# An antibody Fv against bacterial thioredoxin

The target was a bacterial thioredoxin, with this sequence: MHNVKNKAIILTNENFNHRVLENVLPVMVLFSASWSGSSDIMTPIIEQLALEFSSKLAFAKIDADKYGEISVKLGIDSVPTLLFFKNGRVVDRLTGVISKGKLGEKLKSLLEH

The starting design was an antibody Fv: VH: EVQLQQSGAELVRPGALVKLSCKASGFTFDLPEFHWVKQRPEQGLELIGWIHTDYGWTIYDPKFQDKASITADTSSNTAYLQLSSLTSEDTAVYYCARGGPGAMGYWGQGTTLTVSS VL: DIKMTQSPSSMSASLGESVTITCKASRDIDDGLSWYQQKPWKSPKTLIYYADNLADGVPSRFSGSGSGQDYSLTISSLESDDTATYYCLQRYGFLATFGSGTKLELK

Predicted complex (target, then binder):
Amino acid sequence: MHNVKNKAIILTNENFNHRVLENVLPVMVLFSASWSGSSDIMTPIIEQLALEFSSKLAFAKIDADKYGEISVKLGIDSVPTLLFFKNGRVVDRLTGVISKGKLGEKLKSLLEH
Amino acid sequence: EVQLQQSGAELVRPGALVKLSCKASGFTFDLPEFHWVKQRPEQGLELIGWIHTDYGWTIYDPKFQDKASITADTSSNTAYLQLSSLTSEDTAVYYCARGGPGAMGYWGQGTTLTVSS
Amino acid sequence: DIKMTQSPSSMSASLGESVTITCKASRDIDDGLSWYQQKPWKSPKTLIYYADNLADGVPSRFSGSGSGQDYSLTISSLESDDTATYYCLQRYGFLATFGSGTKLELK
Repeated sequence: MHNVKNKAIILTNENFNHRVLENVLPVMVLFSASWSGSSDIMTPIIEQLALEFSSKLAFAKIDADKYGEISVKLGIDSVPTLLFFKNGRVVDRLTGVISKGKLGEKLKSLLEH
Repeated sequence: EVQLQQSGAELVRPGALVKLSCKASGFTFDLPEFHWVKQRPEQGLELIGWIHTDYGWTIYDPKFQDKASITADTSSNTAYLQLSSLTSEDTAVYYCARGGPGAMGYWGQGTTLTVSS
Repeated sequence: DIKMTQSPSSMSASLGESVTITCKASRDIDDGLSWYQQKPWKSPKTLIYYADNLADGVPSRFSGSGSGQDYSLTISSLESDDTATYYCLQRYGFLATFGSGTKLELK
């Protein structure tokens, strides 16, 4: 029985550099907050996509309020926000809730470049 | 040819301010980071800080936070290190290095700063 | 702050021998480590990135190994040109830190 979930990496000030900026794989980072139900909706979507894109893309989550320094430096002014990192740089940004299907199409396009 | 060309040697008096430069040329790809590294005579390497050029995002070692200011001009592909309130402890070679994930892949030739009393 | 403990501080070896330099991190850094060579009066040169990946143009007699907190640089078939100081660097945290260096002299 294969009932394994790919969990998003939980980001902190201590591991953000290693897990995101220094990652050999592209990384999709969900900026969320405990008070935001719409950012909670995105968690299962990104985890399901993590399973589909397993060895090609890493998935991570960060609490935007708890880690406000990182949020400010990256221009995060609303949650949910998705940042897509490739080779240590932000290559795309999406705000608000997005469907699994539309996000999957975006990821395929971003990974081709 | 890929290179990081640093500004020339500086001889300055205590209390002065100096701005060192590091120009990247010959890169066919964009690297997001410039790092500044200090090496005092016959001492090891120590990171001053770095800048992520996309947002001007800077990180400093706390001991340099009130000493150093790192900036970049993306149009000229140049990073700068400004050092203020210079003392004899600032006499060192200053390297710039550029990289992305995994390593500081490219290093400049170094700039010698001498602060004479 | 991640402390890097590099050893030994210096060593001597003969041509053709193999030497190993070690770095221990104060926490698990998950291969977020690189190795650099610095010759007298020269800027550092990258040897190894992501713990065990050889940088372009570096001879294969240089190799990196390790995981977690413990990392090593091995130089096999030593040549006179290998006389230098070697540094590790962790890039796990936002603030990278160097090891104290290992001065290698050929007999």

All structures were computed, and every statement about binding rests on a predicted rating of the interface, not on a measurement. Binder residues carry H: (heavy chain) or L: (light chain), and unprefixed residues belong to the target. Numbering runs sequentially along each chain.

The light chain lay along the target's Glu14 to Val24, a largely helical stretch, and reached Ile70. The heavy chain covered Lys73, Leu74 and the loop and strand from Asn87 to Val90. Both chains met Glu22. Each candidate was made from, and compared with, the best design so far, called the template.

## 1. H:Pro101

Asparagine went in place of H:Pro101, a CDR-H3 residue resting against Glu22 and Asn87. The calculation strongly disfavored it. No reliable pose emerged, so the cause was unclear; asparagine may have replaced neither the ring's rigidity nor its packing.

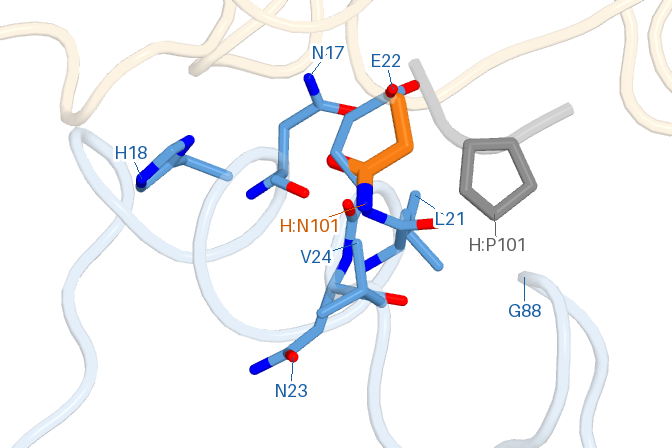
Asparagine in place of H:Pro101, overlaid on the earlier pose near Glu22 and Val24, with the old side chain gray, the new one orange and target residues blue. The close-ups each come from a single predicted structure, whose polar contacts are dashed; the description keeps to bonds found in a majority of the models.

## 2. L:Tyr92

In CDR-L3, leucine was put in place of L:Tyr92, which lay against Asn15 and His18 and shared a backbone hydrogen bond with His18. Predicted binding was far weaker. The complex could not be placed with confidence, but leucine plausibly lacked the flat surface this spot required.

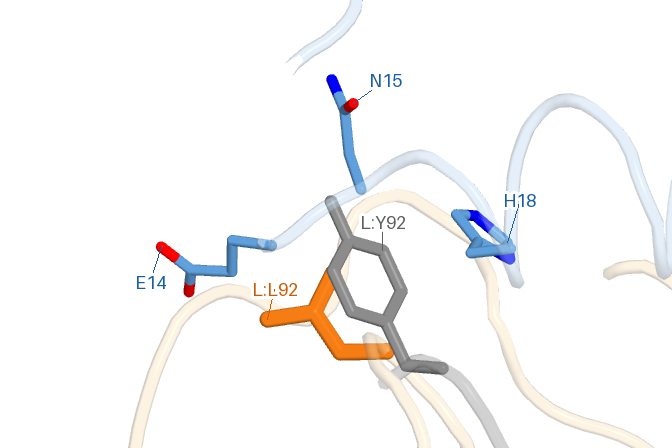
Leucine in place of L:Tyr92, with Glu14, Asn15 and His18.

## 3. L:Phe94

This candidate had glycine in place of L:Phe94, the CDR-L3 ring touching Phe16, Asn17, Leu21 and Ile70. By the model, it was much less likely to bind, and its pose was uncertain. Removing the side chain presumably uncovered a mostly hydrophobic patch.

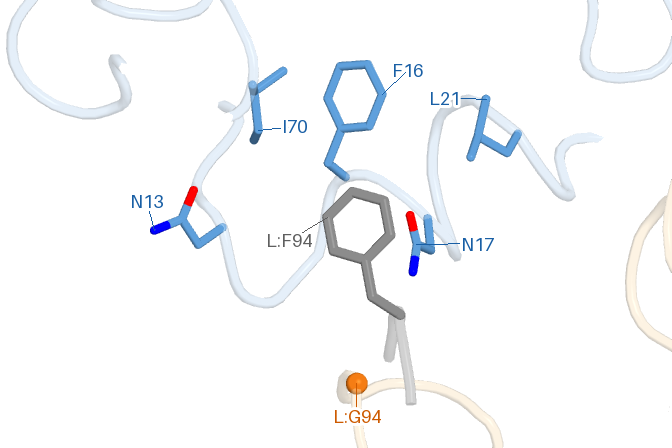
Glycine in place of L:Phe94, with Phe16, Asn17, Leu21 and Ile70.

## 4. H:Glu33

Lysine took the place of H:Glu33 in CDR-H1, whose negative charge sat close to that of Glu22. The modelled interaction got stronger, and this became the template. The lysine formed a salt bridge with Glu22, hydrogen-bonded to Asn17 and leaned on Leu21. Turning repulsion into attraction was the likely benefit, although L:Tyr50 also shifted from Glu22 and Val24 to His18.

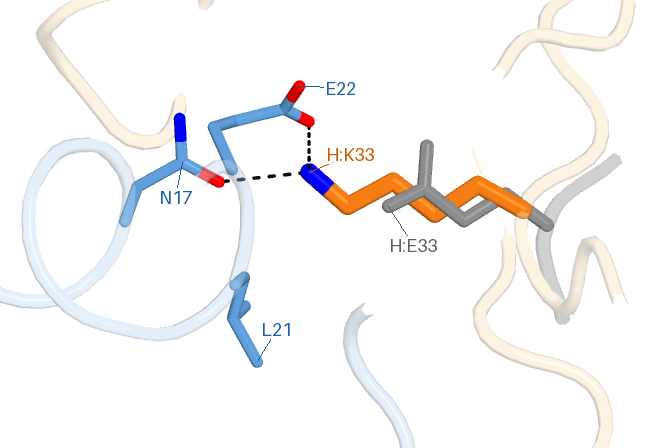
Lysine in place of H:Glu33, with Asn17, Leu21 and Glu22.

## 5. L:Tyr92

Leucine in place of L:Tyr92 was tried on the new template, where the tyrosine covered Asn15 and His18 and made backbone hydrogen bonds to Asn17 and His18. The substitution was heavily disfavored by the calculation. Leucine touched only Glu14, and heavy-chain packing on Leu74 and Val90 also slipped. The aromatic ring apparently helped seat the whole Fv.

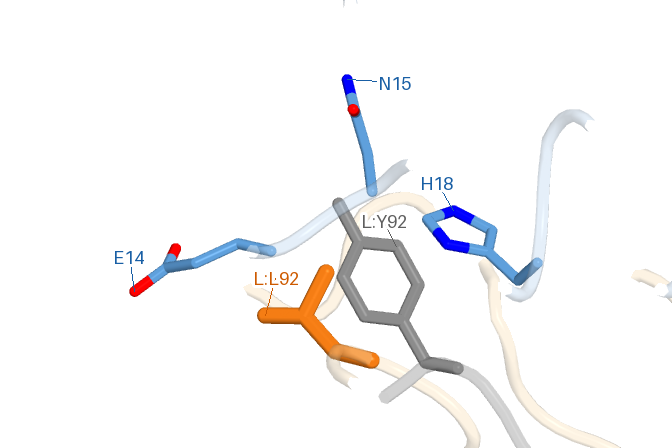
Leucine in place of L:Tyr92, with Glu14, Asn15 and His18.

## 6. H:Asp54, H:Gly102 and L:Asp30

Three substitutions came together: tryptophan in place of H:Asp54, histidine in place of H:Gly102 and serine in place of L:Asp30. The old residues had, respectively, a salt bridge with Arg89, a backbone hydrogen bond to Glu22, and packing and hydrogen bonds with His18. Predicted binding fell sharply. With no trustworthy pose and several polar contacts at stake, no single substitution could be blamed.

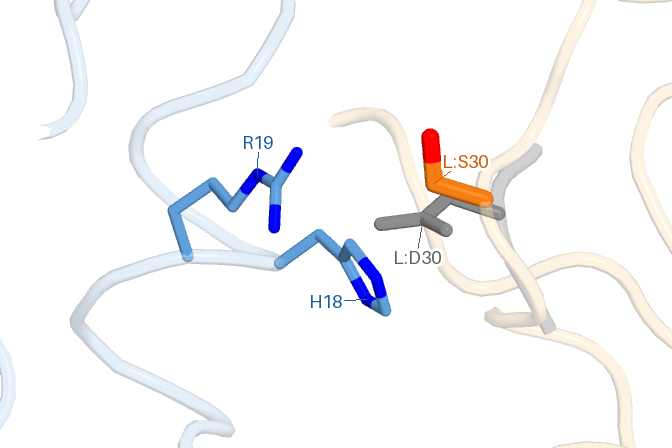
Serine in place of L:Asp30, with His18 and Arg19.

## 7. L:Gly32

Arginine was placed at L:Gly32, a CDR-L1 residue that only grazed His18. The model rated this candidate far less likely to bind and settled on no clear pose. There may have been too little room for a long, charged side chain.

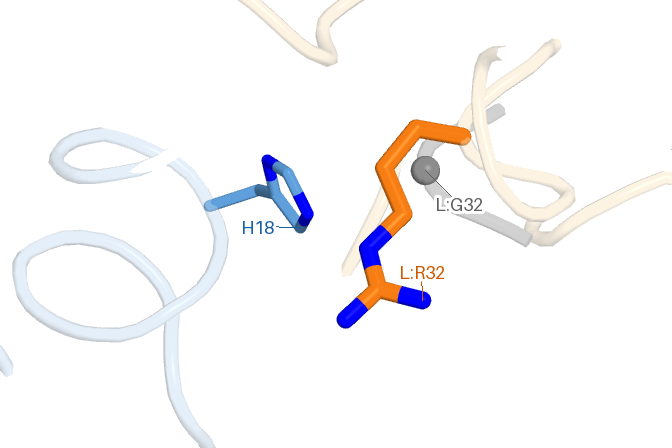
Arginine in place of L:Gly32, beside His18.

## 8. L:Tyr50

In CDR-L2, asparagine stood in place of L:Tyr50, which packed against His18. Predicted binding was essentially unchanged, and the template was kept. Asparagine merely brushed Val24, and L:Tyr92 lost its backbone bond to Asn17. The ring at position 50 seemed to contribute little.

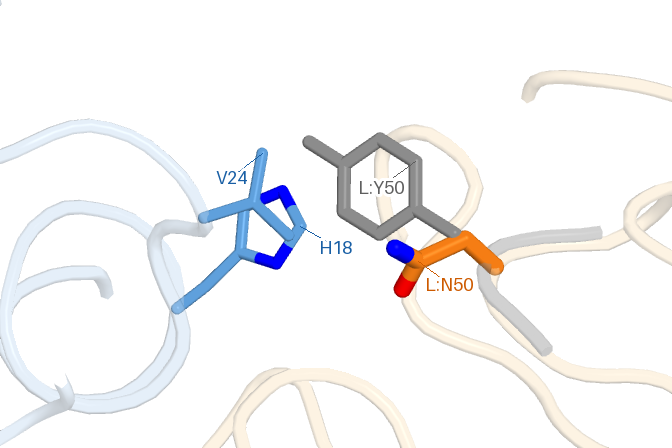
Asparagine in place of L:Tyr50, with His18 and Val24.

## 9. L:Arg27, L:Asp30 and L:Gly93

This candidate combined lysine in place of L:Arg27, glycine in place of L:Asp30 and tyrosine in place of L:Gly93. The arginine had paired with Glu14, the aspartate had held His18, and the glycine backbone had bonded to Asn17. The modelled interaction got much weaker. Lysine kept the salt bridge, and tyrosine kept the backbone bond while adding contact with Glu14. Position 30 let go of the target, making it a suspect, though not an isolated one.

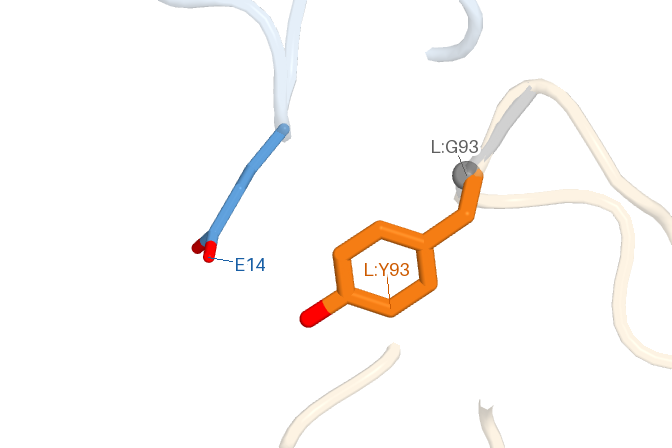
Tyrosine in place of L:Gly93, beside Glu14.

## 10. L:Arg91

Serine went in place of L:Arg91, a CDR-L3 residue with a salt bridge to Glu22 and a backbone hydrogen bond to Asn17. The calculation favored the substitution, and it was carried forward. Serine kept the backbone bond and gave up the salt bridge, so the contacts alone did not explain the gain. With H:Lys33 already paired to Glu22, a second bulky cation may have crowded the site.

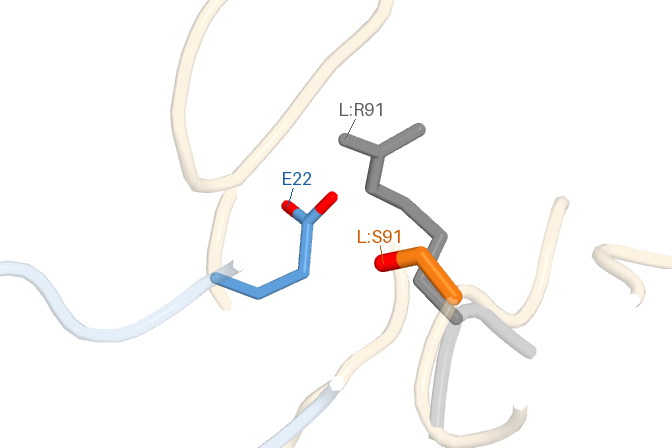
Serine in place of L:Arg91, near Glu22.

## 11. L:Asp30

Glycine in place of L:Asp30 was now tested alone. This CDR-L1 aspartate packed on His18 and hydrogen-bonded to it through both side chain and backbone. Predicted binding was much weaker. Only the backbone bond survived, and H:Trp57 lost touch with Leu21. The carboxylate's hold on the histidine therefore seemed important.

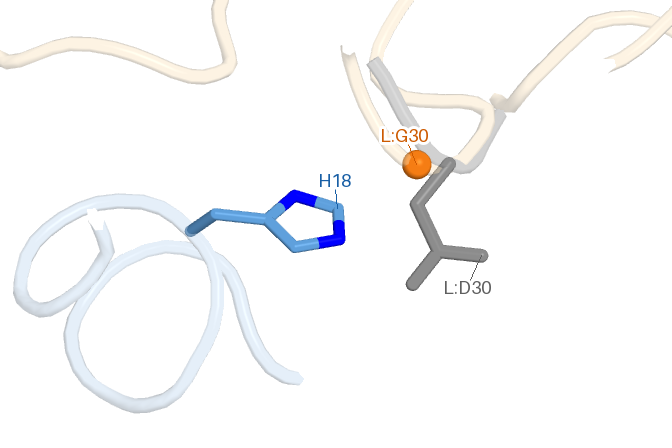
Glycine in place of L:Asp30, beside His18.

## 12. H:Pro101

Histidine took the place of H:Pro101, which now touched Glu22, Asn23 and Asn87. By the model, binding was about as likely as before, and proline stayed. Histidine packed on Val24 and hydrogen-bonded to Asn87, while its backbone bonded to Glu22. These contacts may have compensated for proline where asparagine had not, although the templates differed.

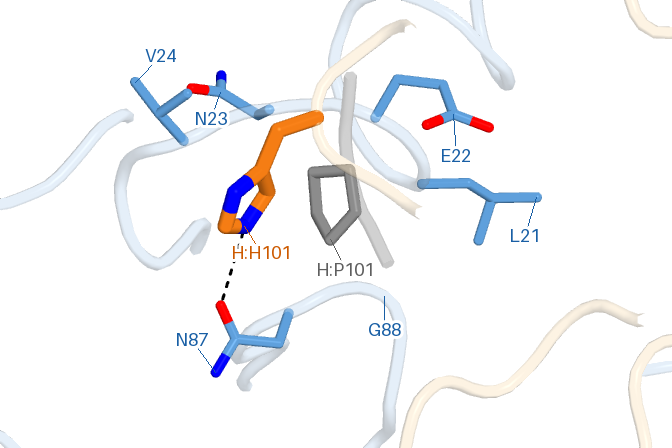
Histidine in place of H:Pro101, with Glu22, Asn23, Val24 and Asn87.

## 13. H:Tyr55

In CDR-H2, phenylalanine was put in place of H:Tyr55, which rested on Leu74. The calculation showed no real preference, so the template stood. Phenylalanine touched both Leu74 and Val90, while H:Trp57 lost contact with Leu21. The tyrosine hydroxyl appeared dispensable on this hydrophobic surface.

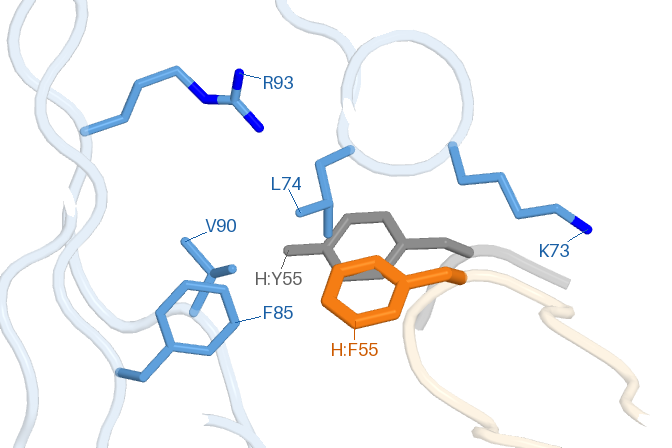
Phenylalanine in place of H:Tyr55, with Lys73, Leu74 and Val90.

## 14. H:Phe29, H:Tyr55 and H:Gly56

The substitutions were valine in place of H:Phe29, arginine in place of H:Tyr55 and aspartate in place of H:Gly56. Of the old residues, only the tyrosine had a steady target contact, with Leu74. Predicted binding was stronger, and all three entered the template.

Valine reached Asn87, while the new aspartate made no lasting contact. Arginine lay along Leu74 and Gly75 and hydrogen-bonded to the Lys73 backbone, despite the like charge of nearby Arg93. H:Asp54 gained a bond to the Val90 backbone, while CDR-H3 loosened from Glu22 and Asn23. The added contacts plausibly outweighed the losses, but the credit could not be divided.

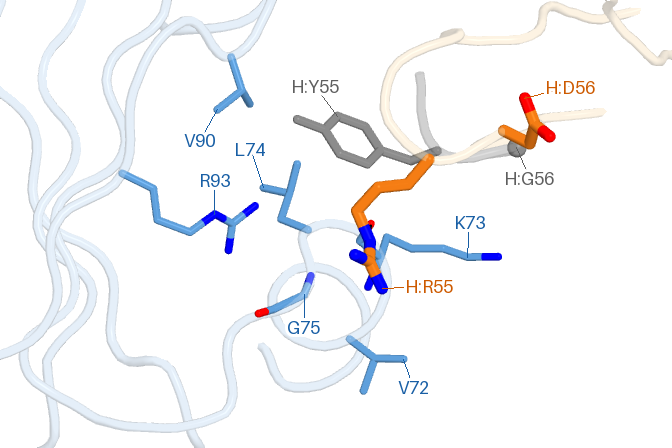
Arginine in place of H:Tyr55 and aspartate in place of H:Gly56, with Lys73, Leu74, Gly75 and Arg93.

## 15. L:Phe94

Valine went in place of L:Phe94, whose ring now met Asn13, Phe16, Asn17 and Ile70. The modelled interaction weakened greatly. Valine only skimmed Asn17, and renewed CDR-H3 contacts did not make up the difference. Though hydrophobic, it was probably too short to reach Phe16 and Ile70.

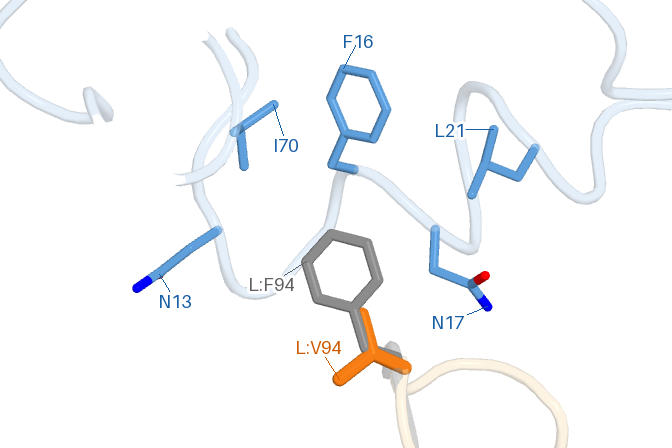
Valine in place of L:Phe94, with Asn13, Phe16, Asn17 and Ile70.

## 16. H:Arg55, H:Ala103 and L:Gly93

This candidate had glutamate in place of H:Arg55, proline in place of H:Ala103 and valine in place of L:Gly93. The arginine had engaged Lys73, Leu74 and Gly75, the alanine had grazed Glu22, and the glycine backbone had bonded to Asn17. The calculation strongly disfavored the set.

Glutamate retained only Leu74, proline still barely met Glu22, and valine traded the Asn17 bond for contact with Glu14. Hydrogen bonds from H:Thr53 to Arg89, H:Asp54 to Val90 and L:Asp30 to His18 also disappeared. These scattered losses probably mattered, but could not be traced to one substitution.

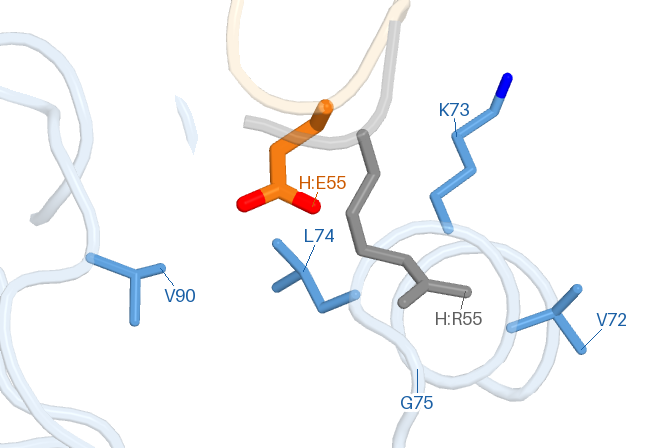
Glutamate in place of H:Arg55, with Lys73, Leu74 and Gly75.

## 17. L:Phe94

Serine was put in place of L:Phe94, the ring spanning Asn13, Phe16, Asn17 and Ile70. This candidate was far less likely to bind, by the model. Serine made only glancing contact with the two asparagines. Like glycine and valine, it seemed too small to cover the patch.

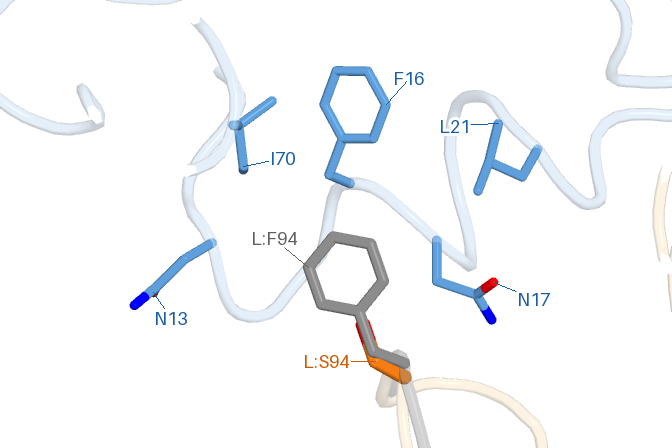
Serine in place of L:Phe94, with Asn13, Phe16, Asn17 and Ile70.

## 18. L:Asp30

Lysine took the place of L:Asp30, which packed against His18 and bonded to it through side chain and backbone. Predicted binding was weaker. Lysine preserved the packing and backbone bond but lost the side-chain hydrogen bond. The retained packing may explain why the drop was milder than with glycine.

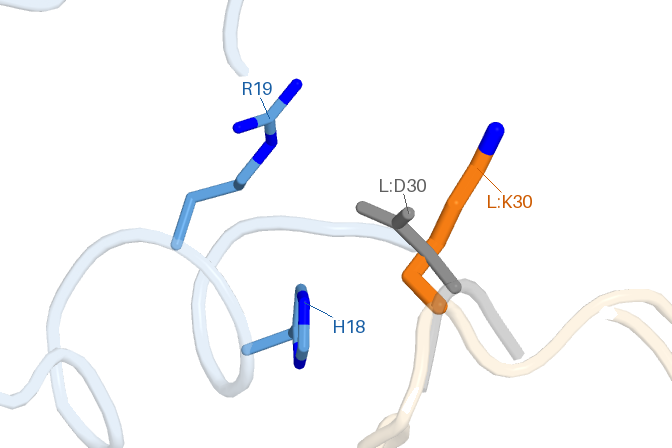
Lysine in place of L:Asp30, with His18 and Arg19.

## The resulting design

The best design overall was candidate 14: VH: EVQLQQSGAELVRPGALVKLSCKASGFTVDLPKFHWVKQRPEQGLELIGWIHTDRDWTIYDPKFQDKASITADTSSNTAYLQLSSLTSEDTAVYYCARGGPGAMGYWGQGTTLTVSS VL: DIKMTQSPSSMSASLGESVTITCKASRDIDDGLSWYQQKPWKSPKTLIYYADNLADGVPSRFSGSGSGQDYSLTISSLESDDTATYYCLQSYGFLATFGSGTKLELK

It carried H:Val29, H:Lys33, H:Arg55, H:Asp56 and L:Ser91. Its predicted binding was far stronger than the starting design's, and its interface was modelled with confidence.

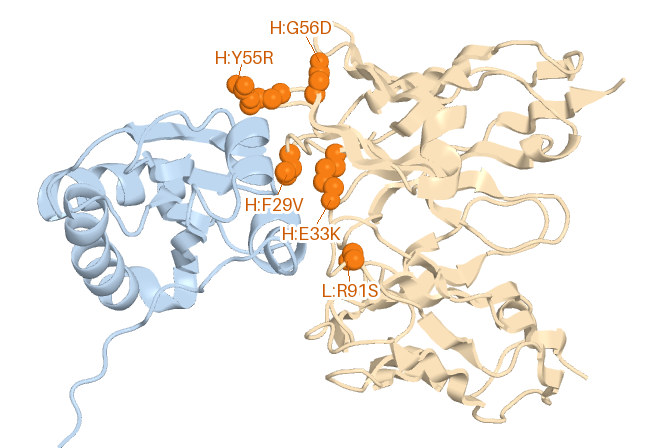
The final complex, with the target pale blue, the binder pale orange and side chains that differ from the start as orange spheres.

## What this target wants

The predictions favored a close light-chain fit around Asn15 to His18. That meant a large aromatic at L:94 against Phe16 and Ile70, tyrosine at L:92 over Asn15 and His18, and aspartate at L:30 to hydrogen-bond with His18. Near Glu22, they favored lysine over glutamate at H:33 and, with that lysine present, a small serine over arginine at L:91.

On the heavy-chain side, H:Asp30 and H:Asp54 paired with Arg89, and H:Trp57 covered Leu74, although none was tested alone. H:55 accepted either tyrosine or phenylalanine against Leu74, and arginine there was favored as part of a group. L:50 tolerated asparagine, and H:101 tolerated histidine.

The predictions argued against small residues at L:94, leucine at L:92, glycine or lysine at L:30, arginine at L:32, asparagine at H:101 and an acid facing Glu22. Larger side chains at L:93 appeared only in disfavored combinations, leaving glycine the cautious choice.